# A helical minibinder against YbeY

The starting design was a 63-residue minibinder modelled with its first helix lying across the bacterial endoribonuclease YbeY.

Target sequence: MDSDSQPFIELTTEDSTFRIDPLKVESLTRIICTGLGVDTFELSWDFVDDEAMQQLNRQYREKNTSTDVLSFPQQEWEEPLEFIAPEWPLADSDEDDEDLPPEMLGDVVISPNVALKNARSIGHSLDREVCFLLVHGILHLCGHDHLVPEEEERMTREQQAIMKYLEAVDGAPLWTHCATVEV

Starting binder: PLSPEQRRLLRQLRRLKFRRLLASILFNTKNKGNEEAIREGDEVFEEMDRMIDELIEEVEEAA

Computed backbone of the complex, before any changes:
């Protein structure tokens, strides 16, 4: 009952190369969505290998411009949702959400291998880069885009604000160990 | 123009097409080398895809 209103985690390419921590991803998802004003929702995370991502890109390339994350929104928003840094730790609001239908935000597909390559190129850790992609995907599901310069500037500001919050709100960045390379 | 309910239905149908495609990709990856399983799975996934396309067309034609 209570767990049915939580985000869904699809870990479809979790092999000996990458470990994606589903509890960490779920926690990050709740925090980001709470800040965007969505407390009750459904969302699918699909972590896929490069071959699967390439096949999906061939089908859906006009909807996304990158090969590291694809987003499939299921909601129409009048305006992109704005991040408002929640108080930390998060309040328990289950009572307020029981009467509301869940918002089906959509599906997000992430390539952890492309994320690793990006992280190495930039000089970031893998878990930071995967978190960056989680935020990017959720922002798309919540009405953000980057088709024109004004949209891109807004989305970039929101992306940066969310990452700064996740990095600083607790003693260590909240993304710590959400994704790791297995040996 | 589509009603809000028709737009919601189309979004759900497009999501189902995405989930069907991803399921097919992952199934074929897990069954790599088993040509019989892949062939049988492809038939099922292709039939599902045709059914979804028909429903999408019906909703769009009703607009």
């Amino acid at each position: 009952m209570d767990s049915d209103s939580q985000p869904f985690i699809e870990l479809t390419t979790e092999d000996s190369t990458f470990r994606i921590d589903p509890l960490k991803v779920e926690s990050l998802t709740r925090i980001i969505c709470t800040g965007l004003g969505v407390d009750t929702f459904e969302l699918s995370w699909d972590f896929v290998d490069d071959e699967a991502m390439q096949q999906l890109n061939r089908q859906y390339r006009e909807k996304n411009t990158s090969t590291d994350v694809l987003s499939f929104p299921q909601q129409e928003w009048e305006e992109p949702l704005e991040f408002i840094a929640p108080e930390w730790p998060l309040a328990d609001s289950d009572e307020d959400d029981e009467d509301l239908p869940p918002e089906m935000l959509g599906d997000v597909v992430i390539s952890p291998n492309v994320a690793l390559k990006n992280a190495r190129s930039i000089g970031h850790s893998l878990d930071r880069e995967v978190c960056f992609l989680l935020v990017h995907g959720i922002l798309h599901l919540c009405g953000h885009d980057h088709l024109v310069p004004e949209e891109e500037e807004r989305m970039t500001r929101e992306q940066q604000a969310i990452m700064k919050y996740l990095e600083a709100v607790d003693g260590a960045p909240l993304w710590t160990h959400c994704a790791t390379v297995e040996v | 123009p589509l009603s809000p309910e028709q737009r919601r239905l189309l979004r759900q149908l497009r999501r189902l097409k995405f989930r069907r495609l991803l399921a097919s990709i992952l199934f074929n990856t897990k069954n790599k080398g088993n040509e019989e399983a892949i062939r049988e799975g492809d038939e099922v996934f292709e039939e599902m895809d045709r059914m979804i396309d028909e429903l999408i067309e019906e909703v769009e034609e009703a607009a």

Binder R7, R11, R15 and R19 formed salt bridges with acidic target residues, including E76, D46 and D107. Binder F18 sat against target L56, Y60, F72, D107 and V109, and the binder's L21, L22, I25 and L26 continued the nonpolar face. All structures were computed, and the effect of each edit was inferred from those predictions rather than measured.

## The middle and far end of the binding helix

The first variant, K to I at position 17 and L to M at position 21, came out behind the start in the prediction. Binder K17 had only grazed target Y60, while L21 had rested on target L56 and Q59. The variant could not be placed reliably, so its contacts offered no explanation.

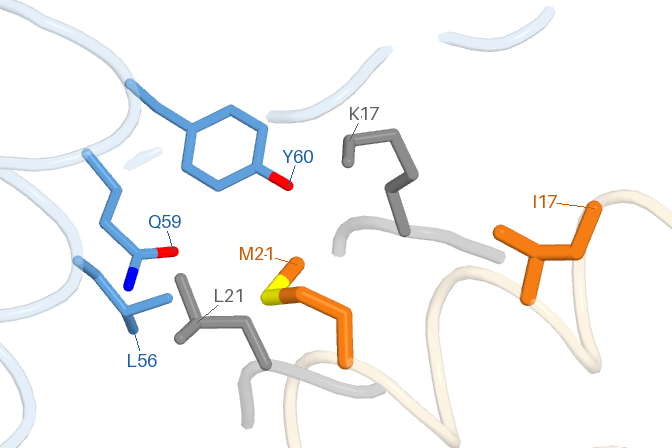
K to I at position 17 and L to M at position 21 near target L56, Q59 and Y60, with old side chains gray, new ones orange and target residues blue. Dashes in these pictures mark polar contacts in a single prediction; a bond that most other predictions lack is treated as absent in the text.

With Q to L at position 12, F to I at position 18 and T to I at position 29, the modelled interface improved. Binder L12 met target M104 and binder I29 met target E51 and A52, where their polar predecessors had contributed little. The smaller I18 kept only target Y60 and F72. The pose shifted, giving up the salt bridge from binder R7 to target E76 and pairing binder R15 and K32 with target E42 and E51, respectively. A longer nonpolar face may have helped. All three edits entered the running best.

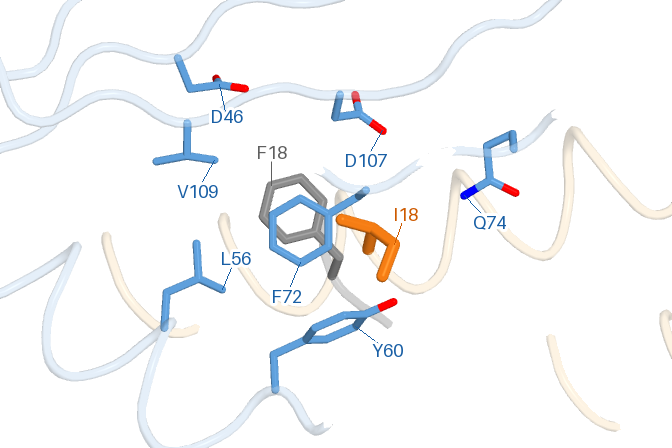
F to I at position 18, with target L56, Y60, F72, D107 and V109.

Combining R to M at position 15, I to V at position 18 and I to V at position 29 was predicted to destabilize the complex greatly. Binder R15 had bridged to target E42 and D107, and both isoleucines had supplied packing. No dependable pose emerged to distinguish the effect of methionine from that of the shorter valines.

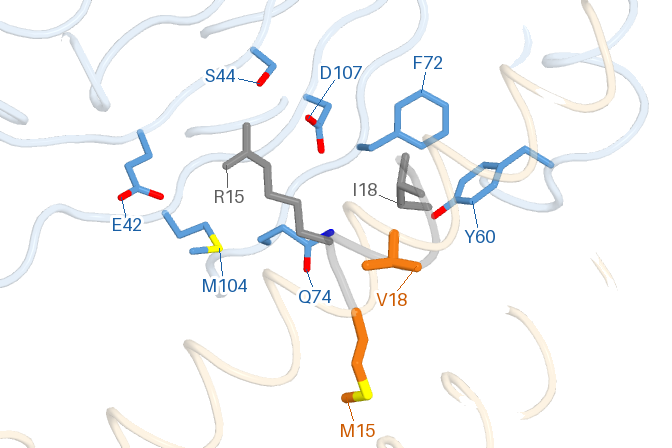
R to M at position 15 and I to V at position 18, overlaid on the earlier pose near target E42, Y60, F72 and D107.

A related variant, R to E at position 15, I to V at position 18 and I to L at position 29, fell far behind in the prediction. Glutamate could have been repelled by target E42 and D107, but the binder's placement was uncertain, and valine at position 18 was again a suspect.

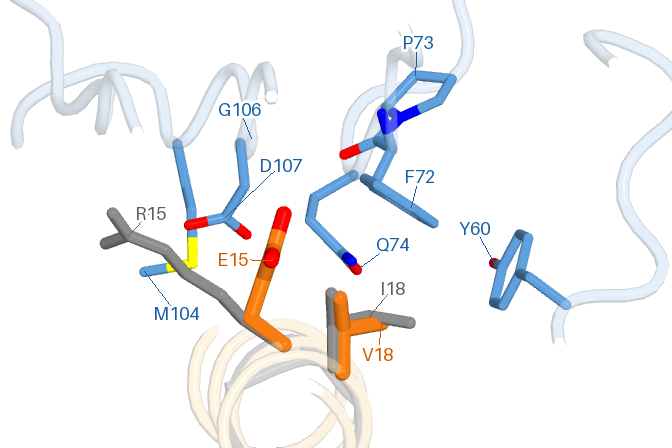
R to E at position 15 and I to V at position 18, overlaid on the earlier pose near target Y60, F72, Q74 and D107.

After R to E at position 8 and I to N at position 29, the modelled interface deteriorated. Binder E8 lost the arginine's contact with target P101, and N29 exchanged packing on target E51 and A52 for a hydrogen bond to target Q55. Binder L12 also left target M104. The new bond apparently did not repay these losses.

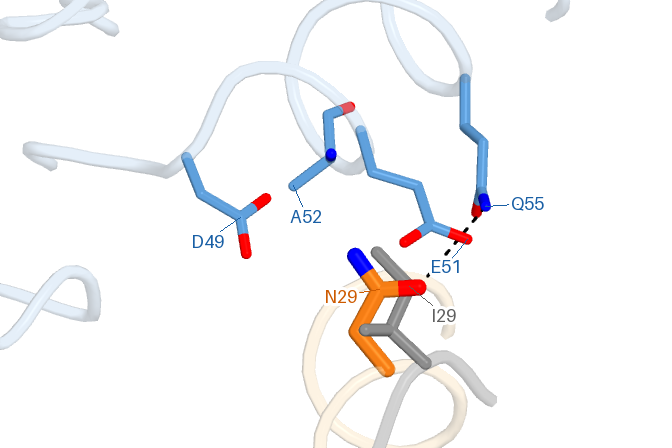
I to N at position 29, with target E51, A52 and Q55.

## The helix's first turns and central face

The pair E to W at position 5 and R to Y at position 8 came out ahead in the prediction and joined the running best. Binder E5 had had no steady partner, whereas W5 lay against target L100 and P101 and hydrogen-bonded to the backbone of target D99. Binder Y8 kept target P101, added P102 and M104, and hydrogen-bonded to target E42. Binder P4 also settled onto the loop. Aromatic rings pack well against prolines, which plausibly explained the joint gain.

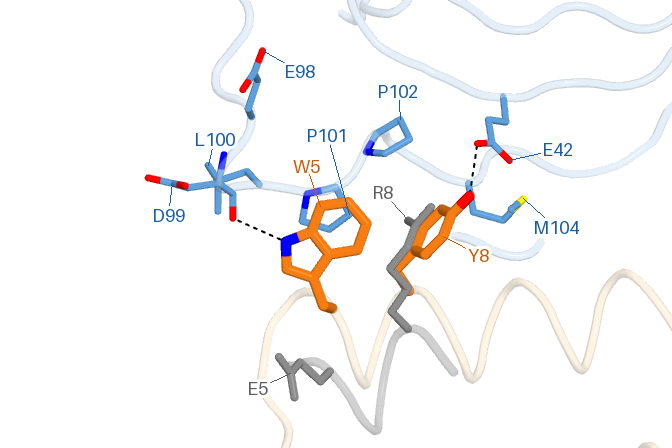
E to W at position 5 and R to Y at position 8, with target E42, D99, L100, P101, P102 and M104.

Changing W to M at position 5 and R to K at position 19 was predicted to destabilize the complex. Binder K19 preserved the salt bridges to target D46 and D107. In contrast, M5 made no lasting contact, and binder P4 and Y8 both lost target P101, suggesting that the tryptophan had helped hold the loop.

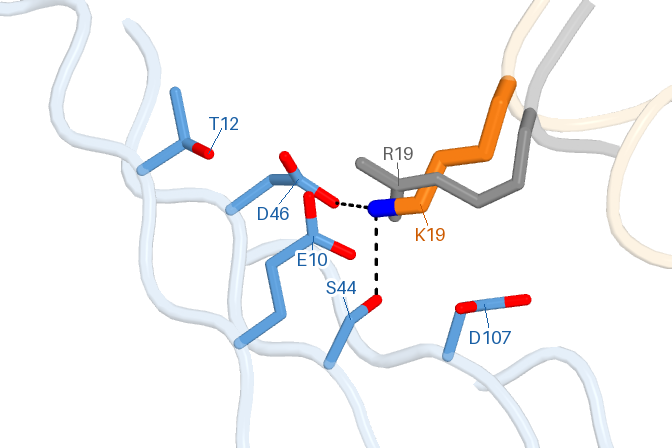
R to K at position 19, with target S44, D46 and D107.

With R to E at position 11 and L to H at position 22, the modelled interface deteriorated sharply. Binder R11 had hydrogen-bonded to the backbone of target Q74, and L22 had leaned on target D46. A glutamate side chain cannot donate such a bond, although without a reliable pose the cause stayed open.

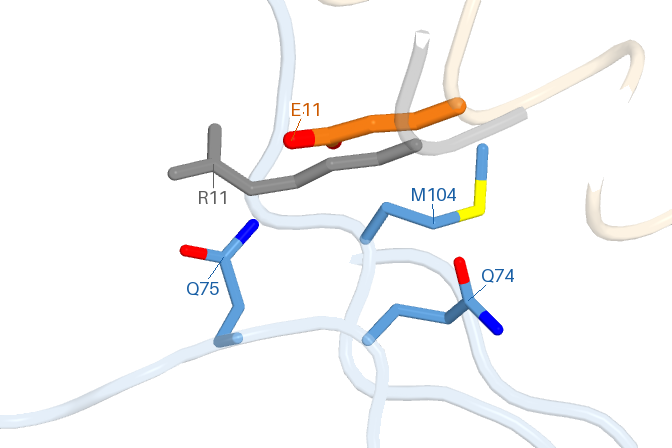
R to E at position 11, with target Q74, Q75 and M104.

The variant carrying Y to V at position 8 and I to V at position 18 came out far behind in the prediction. Binder V18 still touched target F72, as I18 had, but V8 retained none of the tyrosine's contacts. Binder P4 left the target loop and W5 lost its hydrogen bond, making position 8 the likelier cause.

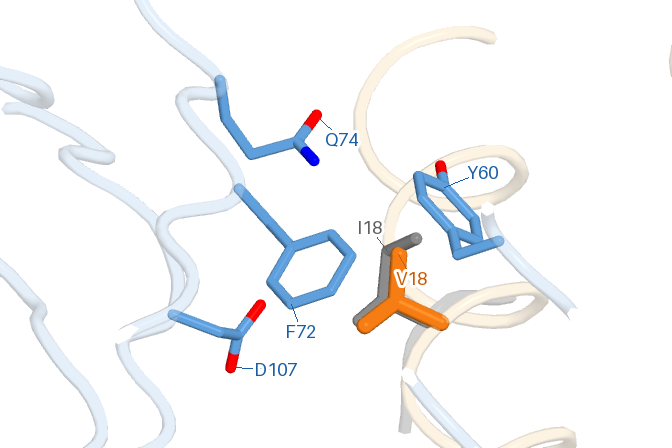
I to V at position 18, with target Y60 and F72.

Together, R to W at position 11 and L to R at position 26 were predicted to destabilize the complex strongly. Binder W11 packed against target E42, Q74 and M104 but lacked the arginine's backbone hydrogen bond, and binder L12 lost target M104. The bulky ring may have disturbed its neighbours, outweighing a new salt bridge from binder R26 to target E14.

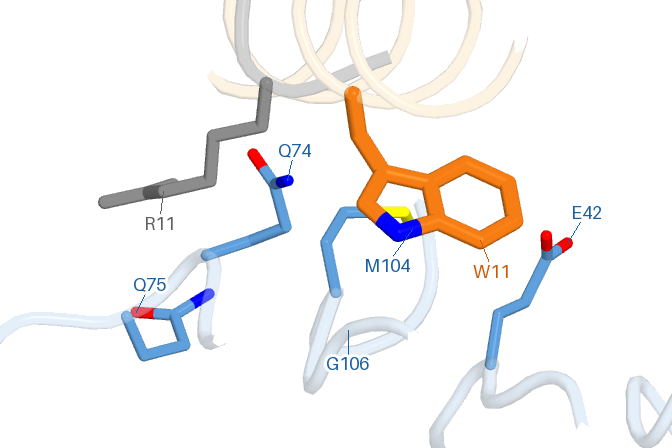
R to W at position 11, with target E42, Q74, Q75 and M104.

Next, W to V at position 5 and L to Y at position 22 made the modelled interface deteriorate severely, leaving no trustworthy pose. Valine may have been too short to reach target L100 and P101, or tyrosine too large for the leucine's place beside target D46.

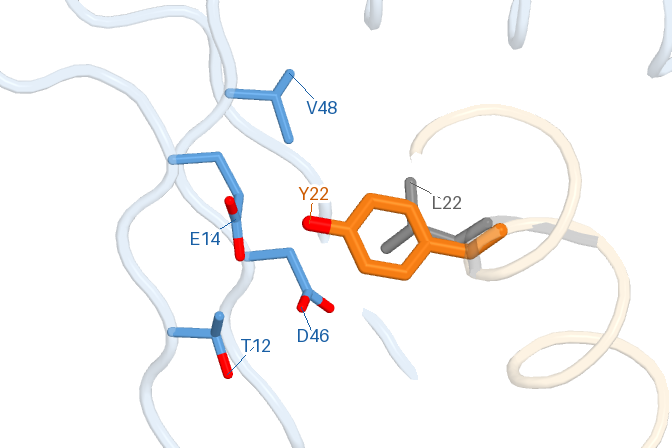
L to Y at position 22, overlaid on the earlier pose near target T12, E14, D46 and V48.

## Around target Q74 and D107

The edits R to A at position 15 and K to R at position 32 were predicted to stabilize the complex, and both were carried forward. Binder A15 kept contact with target Q74 but gave up salt bridges to target E10 and D107, while R32 preserved the lysine's pairing with target E51. Binder L21 gained target Y60, and binder R19 lost its bridge to target D46. These contacts did not readily explain the gain. Perhaps a small, helix-favoring alanine let the binder seat more comfortably, but neither edit was tested alone.

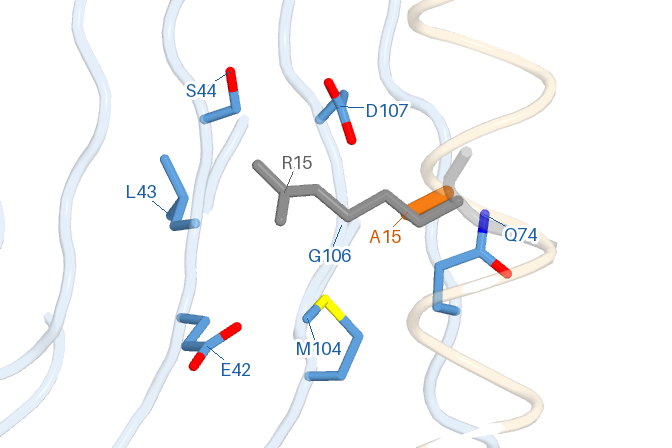
R to A at position 15, with target S44, Q74, M104 and D107.

A variant with R to Y at position 11, A to Q at position 15 and R to K at position 19 landed far behind the new running best in the prediction. Binder Y11 made a backbone hydrogen bond to target Q74 but lost the bond to Q75, binder Q15 only brushed the surface, and K19 paired with target D46 instead of D107. Binder W5 and Y8 both lost target P101, so the disturbance seemed to spread to the loop.

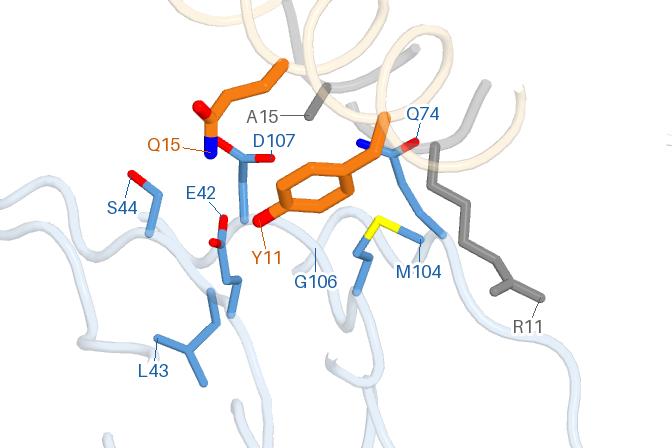
R to Y at position 11 and A to Q at position 15, with target E42, S44, Q74, M104 and D107.

Following P to L at position 4 and R to A at position 19, the modelled interface deteriorated greatly. Binder P4 had rested on target L100 and P101, and R19 had supplied the remaining salt bridge to target D107. Either loss could have mattered, but the variant's position was too uncertain to tell.

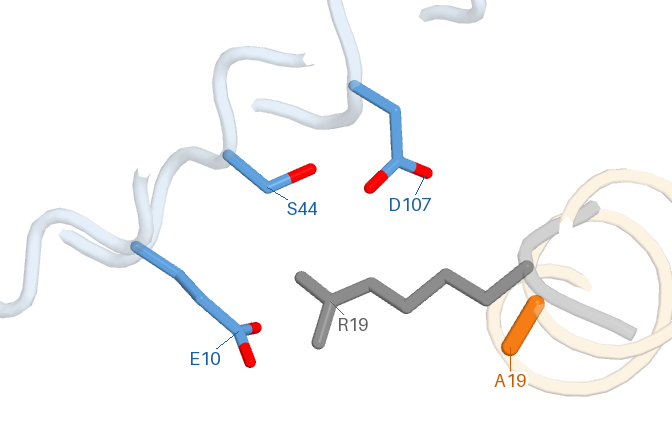
R to A at position 19, with target E10, S44 and D107.

Pairing W to V at position 5 with R to D at position 11 put the design far behind in the prediction. Binder V5 no longer held target L100 and P101, and D11 kept a hydrogen bond to target Q75 but lost Q74. Both replacements probably lacked the necessary reach.

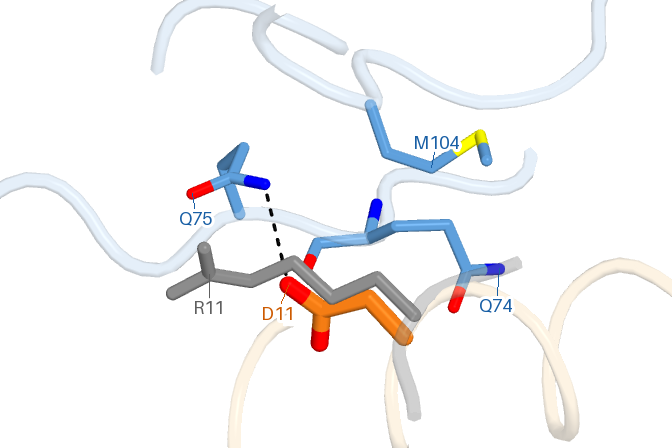
R to D at position 11, with target Q74, Q75 and M104.

The combination of A to L at position 15 and I to P at position 25 was predicted to destabilize the complex severely. Binder A15 had touched target Q74, and I25 had covered target A52, Q55 and L56. Proline may have broken the helix, or leucine crowded its site, though no credible pose was available to check.

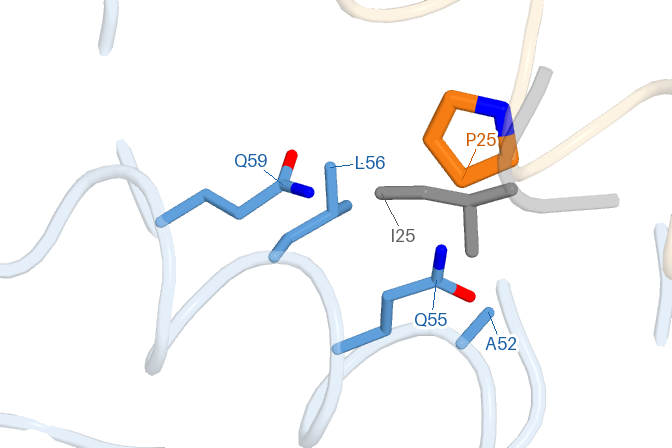
I to P at position 25, with target A52, Q55, L56 and Q59.

## The whole interface

The best design overall was the variant that introduced A15 and R32, retaining W5, Y8, L12, I18 and I29 from earlier edits. It came out far ahead of the start in the prediction, with a confidently modelled interface.

Final binder: PLSPWQRYLLRLLRALKIRRLLASILFNIKNRGNEEAIREGDEVFEEMDRMIDELIEEVEEAA

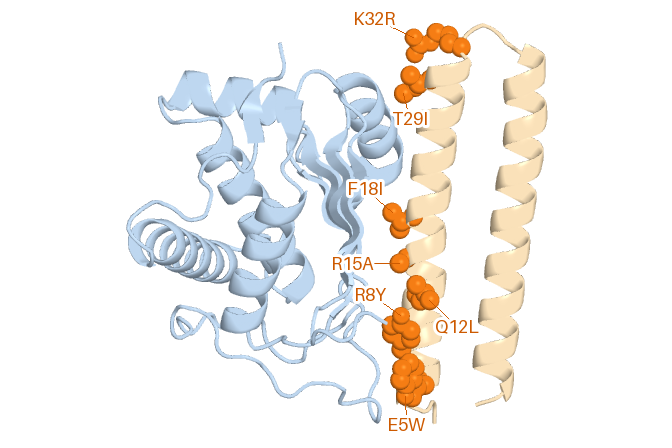
The final complex, with the target pale blue, the binder pale orange and side chains that differ from the start as orange spheres.

The predictions favored a long helix with aromatic residues near its beginning: binder W5 and Y8, alongside P4, covered the target loop around P101. They also favored an aliphatic face, with binder L12 on target M104, I18 on target Y60 and F72, L22 on target D46 and V48, and binder L21, I25 and I29 along the target helix from E51 to Y60. Arginines supplied polar links, from binder R11 to target Q74 and Q75, R19 to target D107, and R32 to target E51. Alanine sufficed at position 15.

The predictions disfavored variants that removed either aromatic residue, replaced R11 or R19, shortened I18 to valine, put a ring at position 22 or placed proline in mid-helix. Because edits always came in groups, these preferences applied most firmly to the combinations tried.